# Side-chain edits in a minibinder for a phage head-tail joining protein

The target was a phage head-tail joining protein from the Terrabacteria group.

Target sequence: MSFGRMNTLISIAREVVTKDAEGFATKTDQILVSAFAYREGRHGSQKWVNRAVFSEATDLFRFRVVPGLNVNTAHVILCGDDRFEITSVEDVKGRAMYLEVLAKKVTPDG

Starting binder sequence: SEELARLIEQMAEITRQVQELAKQPPSPEVRAEYQRLMQQLFAVNARAFEVFAKIYAETGDEKLLEAFDAKRDEFLDAWYEAWKRVNQ

All structures and effects on binding described here came from computation rather than experiment.

## 1. Asp77Trp

Asp77, on the binder's third helix, formed a salt bridge with target Arg64. Replacing it with tryptophan was predicted to destabilize the complex severely, and the starting design remained the incumbent. The candidate could not be placed reliably on the target. The edit probably cost a useful charge pair, and the bulky indole may also have been hard to accommodate.

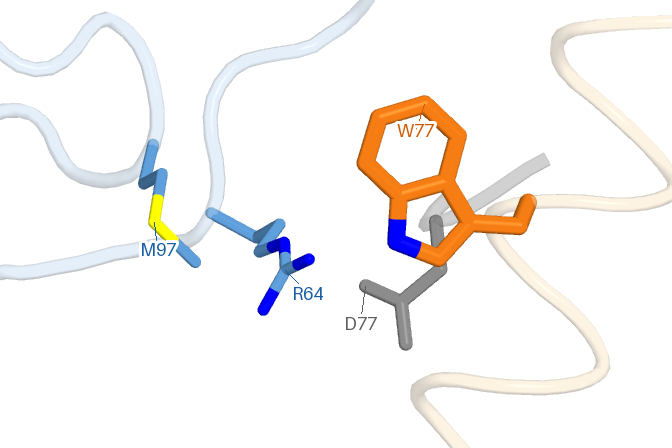
Asp77Trp beside target Arg64 and Met97, with the old side chain in gray, the new one in orange and the target's residues in blue. Each close-up shows one of several predicted models, with close polar atoms joined by dashes; a bond that most other predictions lack is treated as absent in the text.

## 2. Phe49Tyr

On the binder's second helix, Phe49 lay against target Leu9, Ser34, Ala35 and Phe36. The change to tyrosine was predicted to be neutral and was not carried forward. Tyr49 met the same residues, which suggested that the shared ring did the work and that the hydroxyl was tolerated without adding much.

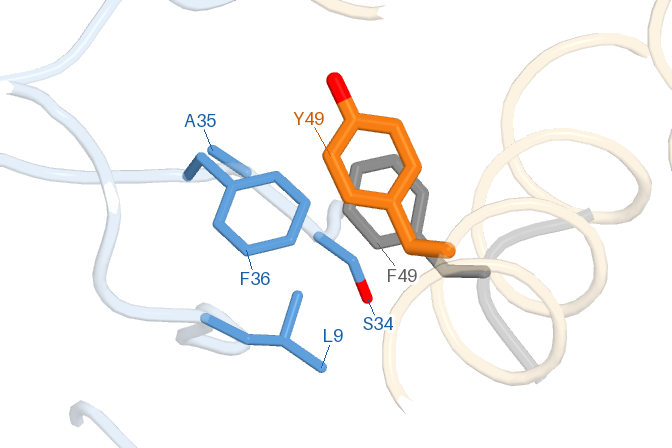
Phe49Tyr with target Leu9, Ser34, Ala35 and Phe36.

## 3. Phe52Ala + Arg72Glu

Binder Phe52 and Arg72 both touched target Phe36, and the arginine also reached target Ala35. By the model, this candidate was far less likely to bind than the incumbent, and it was discarded. Its binding geometry was uncertain. Removing an aromatic ring and shortening the arginine could each have uncovered target Phe36, but neither effect could be separated from the charge reversal.

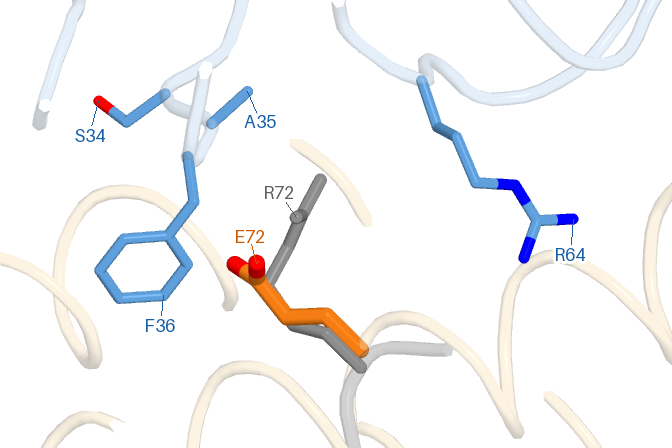
Arg72Glu, overlaid on the incumbent's pose, with target Ser34, Ala35, Phe36 and Arg64.

## 4. Tyr34Phe + Tyr80Trp

Both binder tyrosines made hydrogen bonds to the target backbone, Tyr34 at Pro67 and Tyr80 at Arg95. Tyr80 also rested against target Pro67, Arg95, Ala96 and Met97. Together the edits were predicted to be deleterious, so the incumbent stood. No dependable structure emerged. Both replacements were aromatic but lacked the phenolic hydroxyl, which pointed to lost hydrogen bonding at either site, although the larger ring of tryptophan may also have mattered.

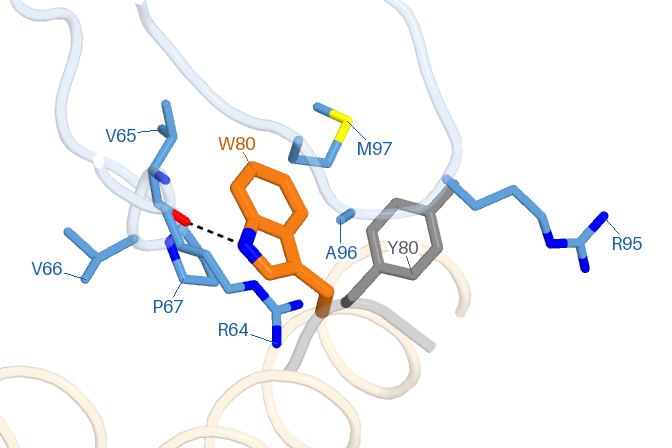
Tyr80Trp among target Arg64 to Pro67 and Arg95 to Met97.

## 5. Tyr80Arg

Here binder Tyr80 alone was changed, at its site between target Pro67 and the loop from Arg95 to Met97. Arginine was predicted to be strongly deleterious and was rejected. Its contacts could not be assigned. Arginine can donate hydrogen bonds, but a flexible, charged chain was probably a poor substitute for a flat ring, particularly near target Arg64 and Arg95.

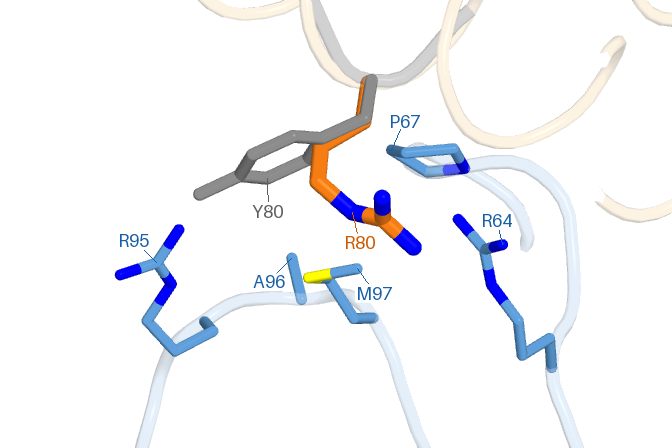
Tyr80Arg, superposed on the incumbent's pose, with target Arg64, Pro67, Arg95, Ala96 and Met97.

## 6. Leu76Gln

Leu76, on the binder's third helix, sat against target Arg64 and Val66. With glutamine there, the modelled likelihood of binding fell sharply, and leucine was retained. The model found no convincing arrangement of the two chains. A polar amide would presumably pay to shed its water beside a valine and the hydrocarbon stem of an arginine.

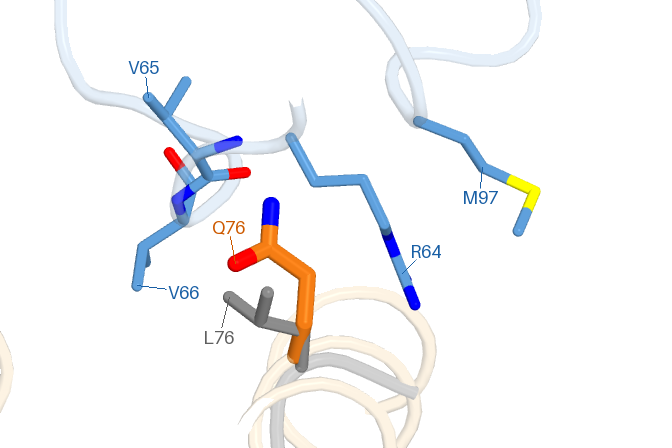
Leu76Gln in the incumbent's pose, with target Arg64, Val65, Val66 and Met97.

## 7. Asn45His

Binder Asn45 was hydrogen-bonded to the backbone of Ser34, in a strand of the target. Histidine was predicted to destabilize the complex greatly, and the incumbent was unchanged. The candidate's placement was unresolved. Hydrogen bonds to a strand backbone demand a particular distance and angle, which the larger imidazole may have been unable to reproduce.

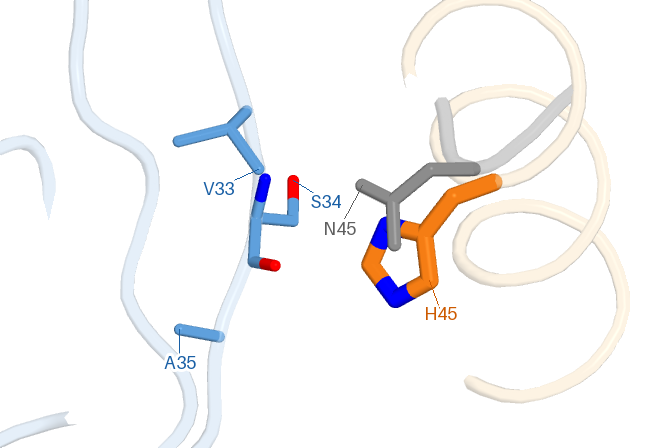
Asn45His, laid onto the incumbent's pose, beside target Val33, Ser34 and Ala35.

## 8. Met38Gln + Val51Ala

Binder Met38 touched target Val66 and Gly68, whereas binder Val51 had no persistent contact with the target. The pair of edits was predicted to be highly deleterious, and neither was kept. No trustworthy complex was obtained. Added polarity at position 38 was the more direct explanation, but an effect of Val51Ala on the binder's own fold could not be excluded.

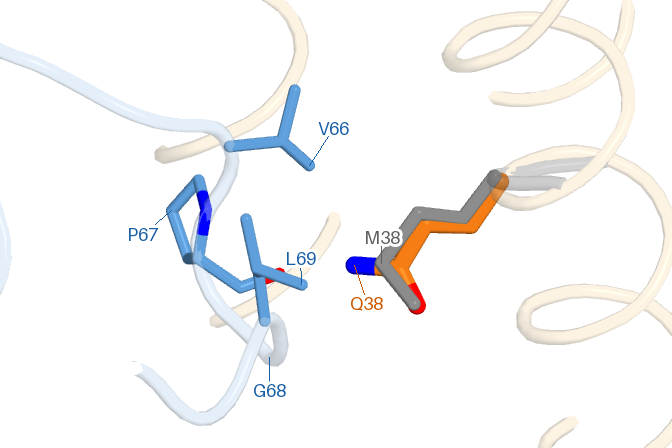
Met38Gln, overlaid on the incumbent's pose, with target Val66, Pro67, Gly68 and Leu69.

## 9. Trp79Val

Binder Trp79 leaned on target Val66. A valine in its place made binding much less likely, by the model, and the candidate was set aside. Its interface was too uncertain to interpret. Since both side chains are hydrophobic, the difference probably lay in reach and area, perhaps compounded by valine's lower preference for helices.

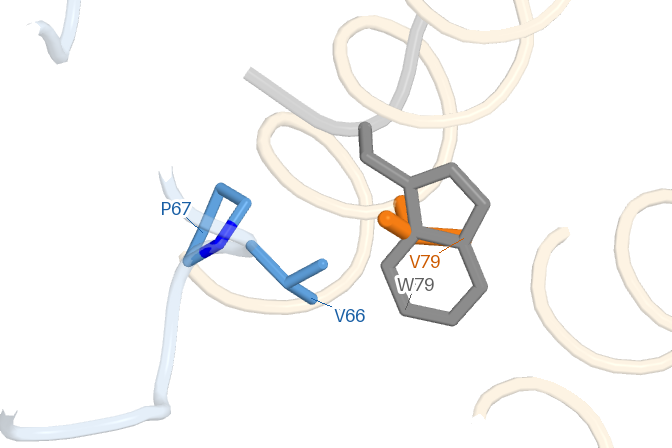
Trp79Val next to target Val66 and Pro67.

## 10. Phe49Leu + Asp77Leu

This candidate put leucine in place of binder Phe49, which covered target Leu9 and Ser34 to Phe36, and of binder Asp77, which paired with target Arg64. A large destabilization was predicted, leaving the incumbent in place. The new contacts remained undefined. Loss of the salt bridge offered an explanation shared with Asp77Trp, so the result said little about leucine at position 49 alone.

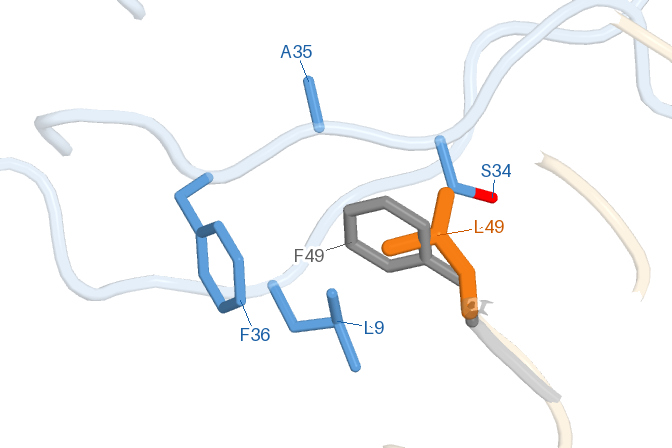
Phe49Leu, superposed on the incumbent's pose, with target Leu9, Ser34, Ala35 and Phe36.

## 11. Tyr34Met

Binder Tyr34, the hydrogen-bond partner of the target's Pro67 backbone, was changed to methionine. The edit was predicted to be severely deleterious and was dropped. The model did not settle on a binding mode. Methionine has neither the hydroxyl nor the rigid ring that positions it, and both may have helped to hold this target loop.

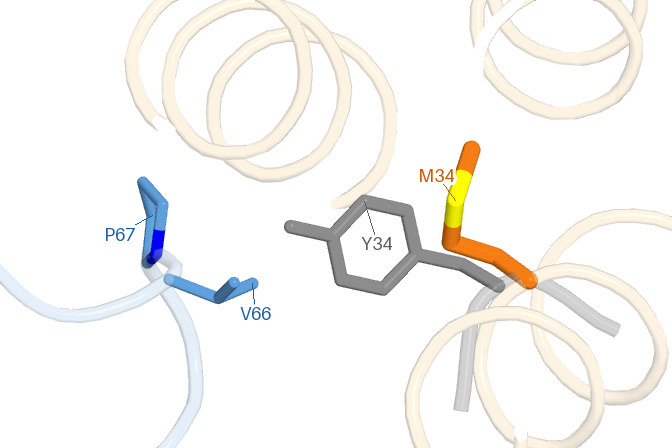
Tyr34Met in the incumbent's pose, beside target Val66 and Pro67.

## 12. Phe49Trp

Tryptophan replaced binder Phe49 over target Leu9, Ser34, Ala35 and Phe36. The model rated this candidate far less likely to bind, and phenylalanine stayed. There was no reliable structure to inspect. Given that tyrosine had been tolerated, the site seemed to accept a six-membered ring extended at its tip but not the wider, fused rings of an indole.

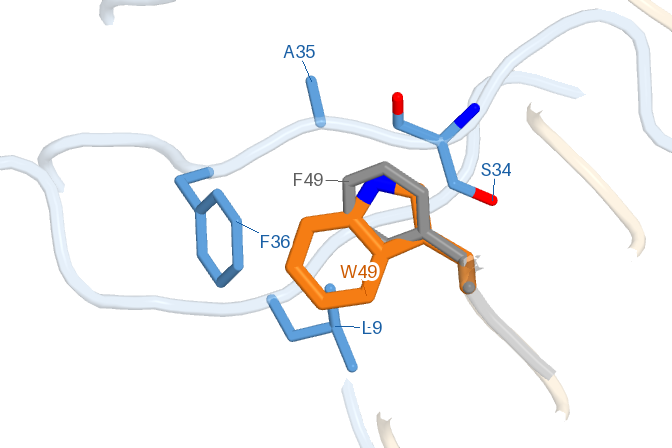
Phe49Trp, laid onto the incumbent's pose, with target Leu9, Ser34, Ala35 and Phe36.

## 13. Phe42Ala

Phe42, on the binder's second helix, contacted target Val66 and Leu69. Cutting it back to alanine was predicted to stabilize the complex greatly, and this candidate became the incumbent.

Ala42 only grazed target Leu32, while binder Met38 gained a contact with target Leu69. The phenyl ring had probably crowded the interface, and its removal may have let the helix settle so that the methionine could take over part of its surface. A residue could thus touch suitably hydrophobic partners and still be a liability in the prediction.

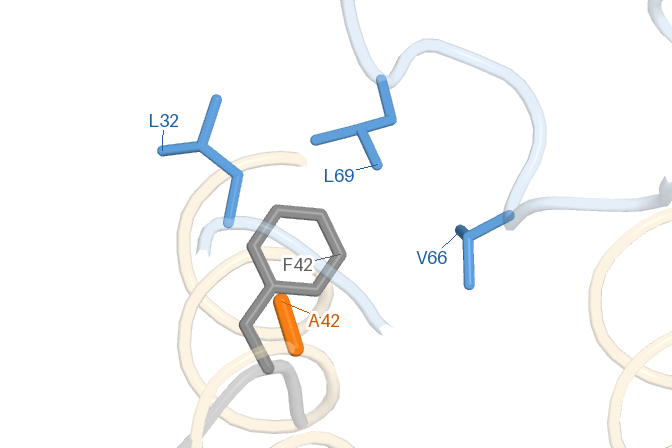
Phe42Ala with target Leu32, Val66 and Leu69.

## 14. Asp69Lys

Asp69, on the binder's third helix, lay against target Phe36. Reversing its charge with lysine was predicted to be beneficial, and the edit joined Phe42Ala in the incumbent.

Lys69 kept the contact with target Phe36 and added hydrogen bonds to target Asn7 and the backbone of target Met6. Its methylene chain was probably a better neighbor for an aromatic ring than a carboxylate had been, and was long enough to deliver a hydrogen-bond donor to the loop beyond.

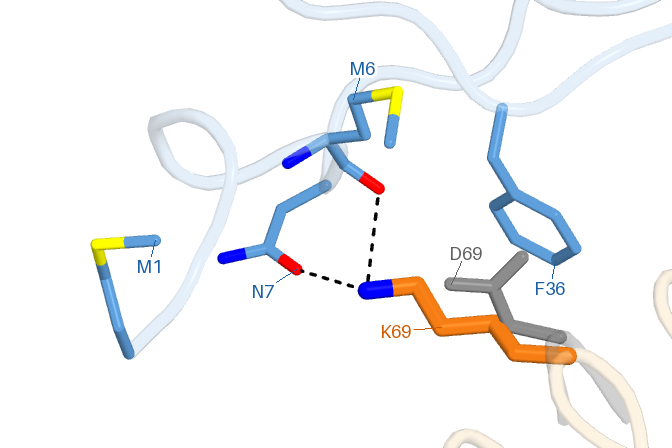
Asp69Lys with target Met1, Met6, Asn7 and Phe36.

## 15. Leu41Tyr + Ala46Val

In the incumbent, binder Leu41 touched target Val66, and binder Ala46 touched target Ile31. Enlarging both made the candidate more likely to bind, by the model, and both edits were carried forward.

Tyr41 stayed against target Val66, Val46 reached target Val33 as well as Ile31, and binder Trp79 picked up target Pro67. Fuller coverage of these nonpolar side chains plausibly explained the gain, though neither edit was tested alone and the credit could not be divided.

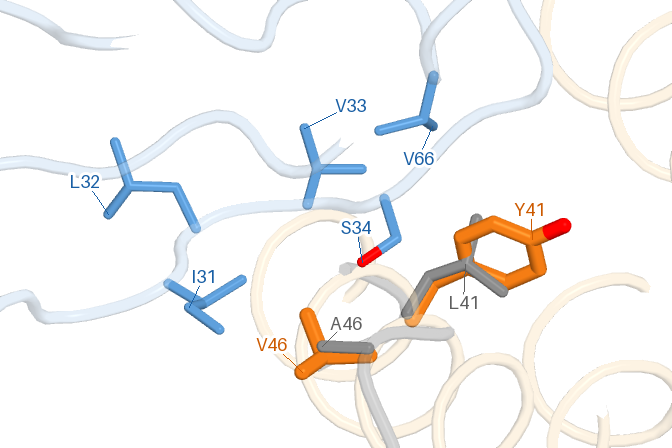
Leu41Tyr + Ala46Val with target Ile31, Leu32, Val33, Ser34 and Val66.

## 16. Met38Asp

Binder Met38 now spanned target Val66, Gly68 and Leu69. Aspartate at this position was predicted to destabilize the complex strongly and was not adopted.

Asp38 made only glancing contact with target Val66. Binder Tyr34 and Trp79 lost their packing against target Pro67, as did binder Arg72 against target Phe36, and a salt bridge gained between binder Asp73 and target Arg64 did not compensate. A short, charged side chain was apparently unable to cover this nonpolar loop, and the disturbance spread across the interface. The earlier candidate containing Met38Gln fitted the same reading.

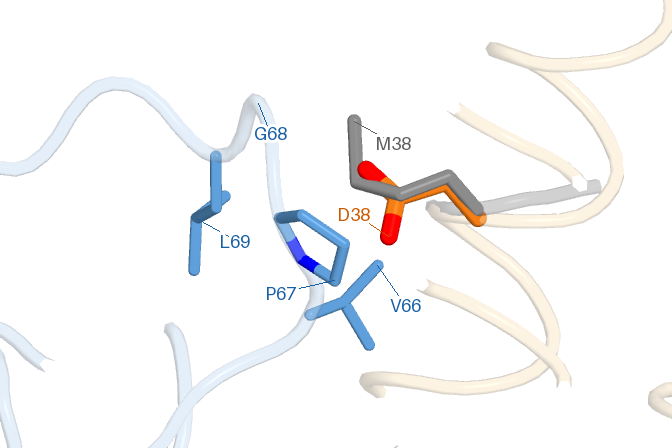
Met38Asp beside target Val66, Pro67, Gly68 and Leu69.

## 17. Tyr41Leu + Asp77Gln

Binder Tyr41, in contact with target Val66, was returned to leucine, while binder Asp77, salt-bridged to target Arg64, became glutamine. The combination was predicted to be very deleterious, and the incumbent held. The candidate's position on the target was left in doubt. Every candidate lacking Asp77 had fared badly, which cast suspicion on the lost charge, but the reversion at position 41 may have contributed.

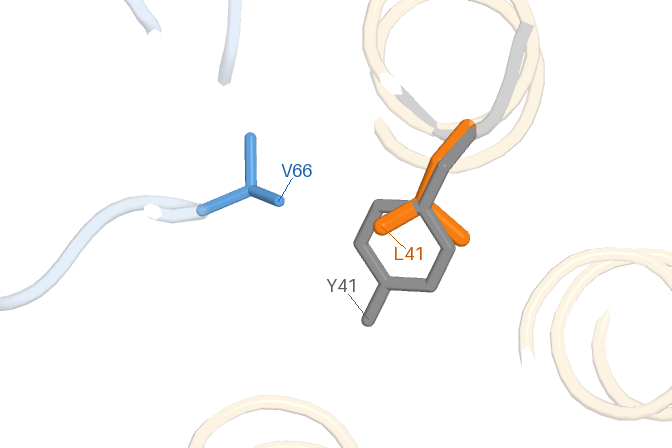
Tyr41Leu, overlaid on the incumbent's pose, beside target Val66.

## 18. Phe49Tyr + Leu76Tyr

Binder Phe49 still covered target Leu9 and Ser34 to Phe36. Binder Leu76 touched target Arg64 and Val66, and its backbone was hydrogen-bonded to that arginine. With tyrosine at both positions, the candidate was less likely to bind, by the model, and was not kept.

Tyr49 preserved the old contacts. Tyr76 touched target Arg64, Val65 and Val66 but lacked the backbone hydrogen bond. Binder Arg72 lost its hydrogen bond to the backbone of target Ser34 and its contact with target Ala35, and binder Tyr34 no longer rested on target Pro67. Because Phe49Tyr had been neutral in the starting design, the likelier cause was Tyr76, whose bulk may have displaced its neighbors.

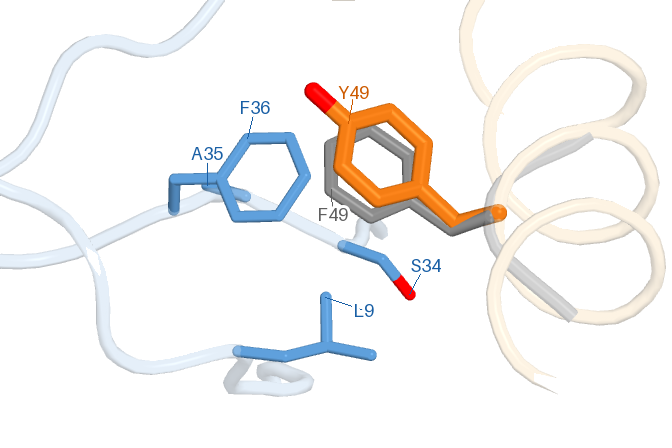
The Phe49Tyr edit of this pair, with target Leu9, Ser34, Ala35 and Phe36.

## The final design and what the target favored

The best design was candidate 15, which carried Leu41Tyr + Phe42Ala + Ala46Val + Asp69Lys. By the model, it was far more likely to bind than the starting design, and its interface was predicted with confidence.

Final binder sequence: SEELARLIEQMAEITRQVQELAKQPPSPEVRAEYQRLMQQYAAVNVRAFEVFAKIYAETGDEKLLEAFKAKRDEFLDAWYEAWKRVNQ

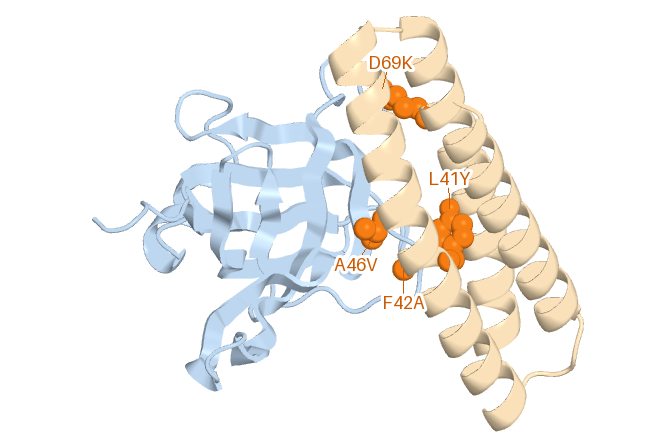
The whole final complex, with the target in pale blue, the binder in pale orange and the side chains that differ from the start as orange spheres.

The predictions favored a binder that covered two largely nonpolar patches. On the target strands, binder Phe49, Phe52, Leu65, Phe68, Lys69 and Arg72 gathered around target Phe36, with binder Val46 against target Ile31 and Val33. Position 49 suited phenylalanine or tyrosine but not tryptophan, and position 69 did better with a long hydrogen-bond donor than with a short acid.

Around target Val66 and Pro67, the interface rested on binder Tyr34, Met38, Tyr41, Leu76, Trp79 and Trp83. The model preferred a long nonpolar chain at position 38, a medium aliphatic one at 76 and a large aromatic one at 79. Between the patches, position 42 was much better small. Tyr41 and Val46 were supported only as a pair, and Leu65, Phe68 and Trp83 were never varied.

The favored designs also kept their polar anchors: binder Tyr34, Asn45, Arg72 and Tyr80 hydrogen-bonded to the target backbone, and binder Asp77 paired with target Arg64. The predictions argued against replacing these anchors, against putting polar groups at positions 38 and 76, and against excess bulk at positions 42, 49 and probably 76.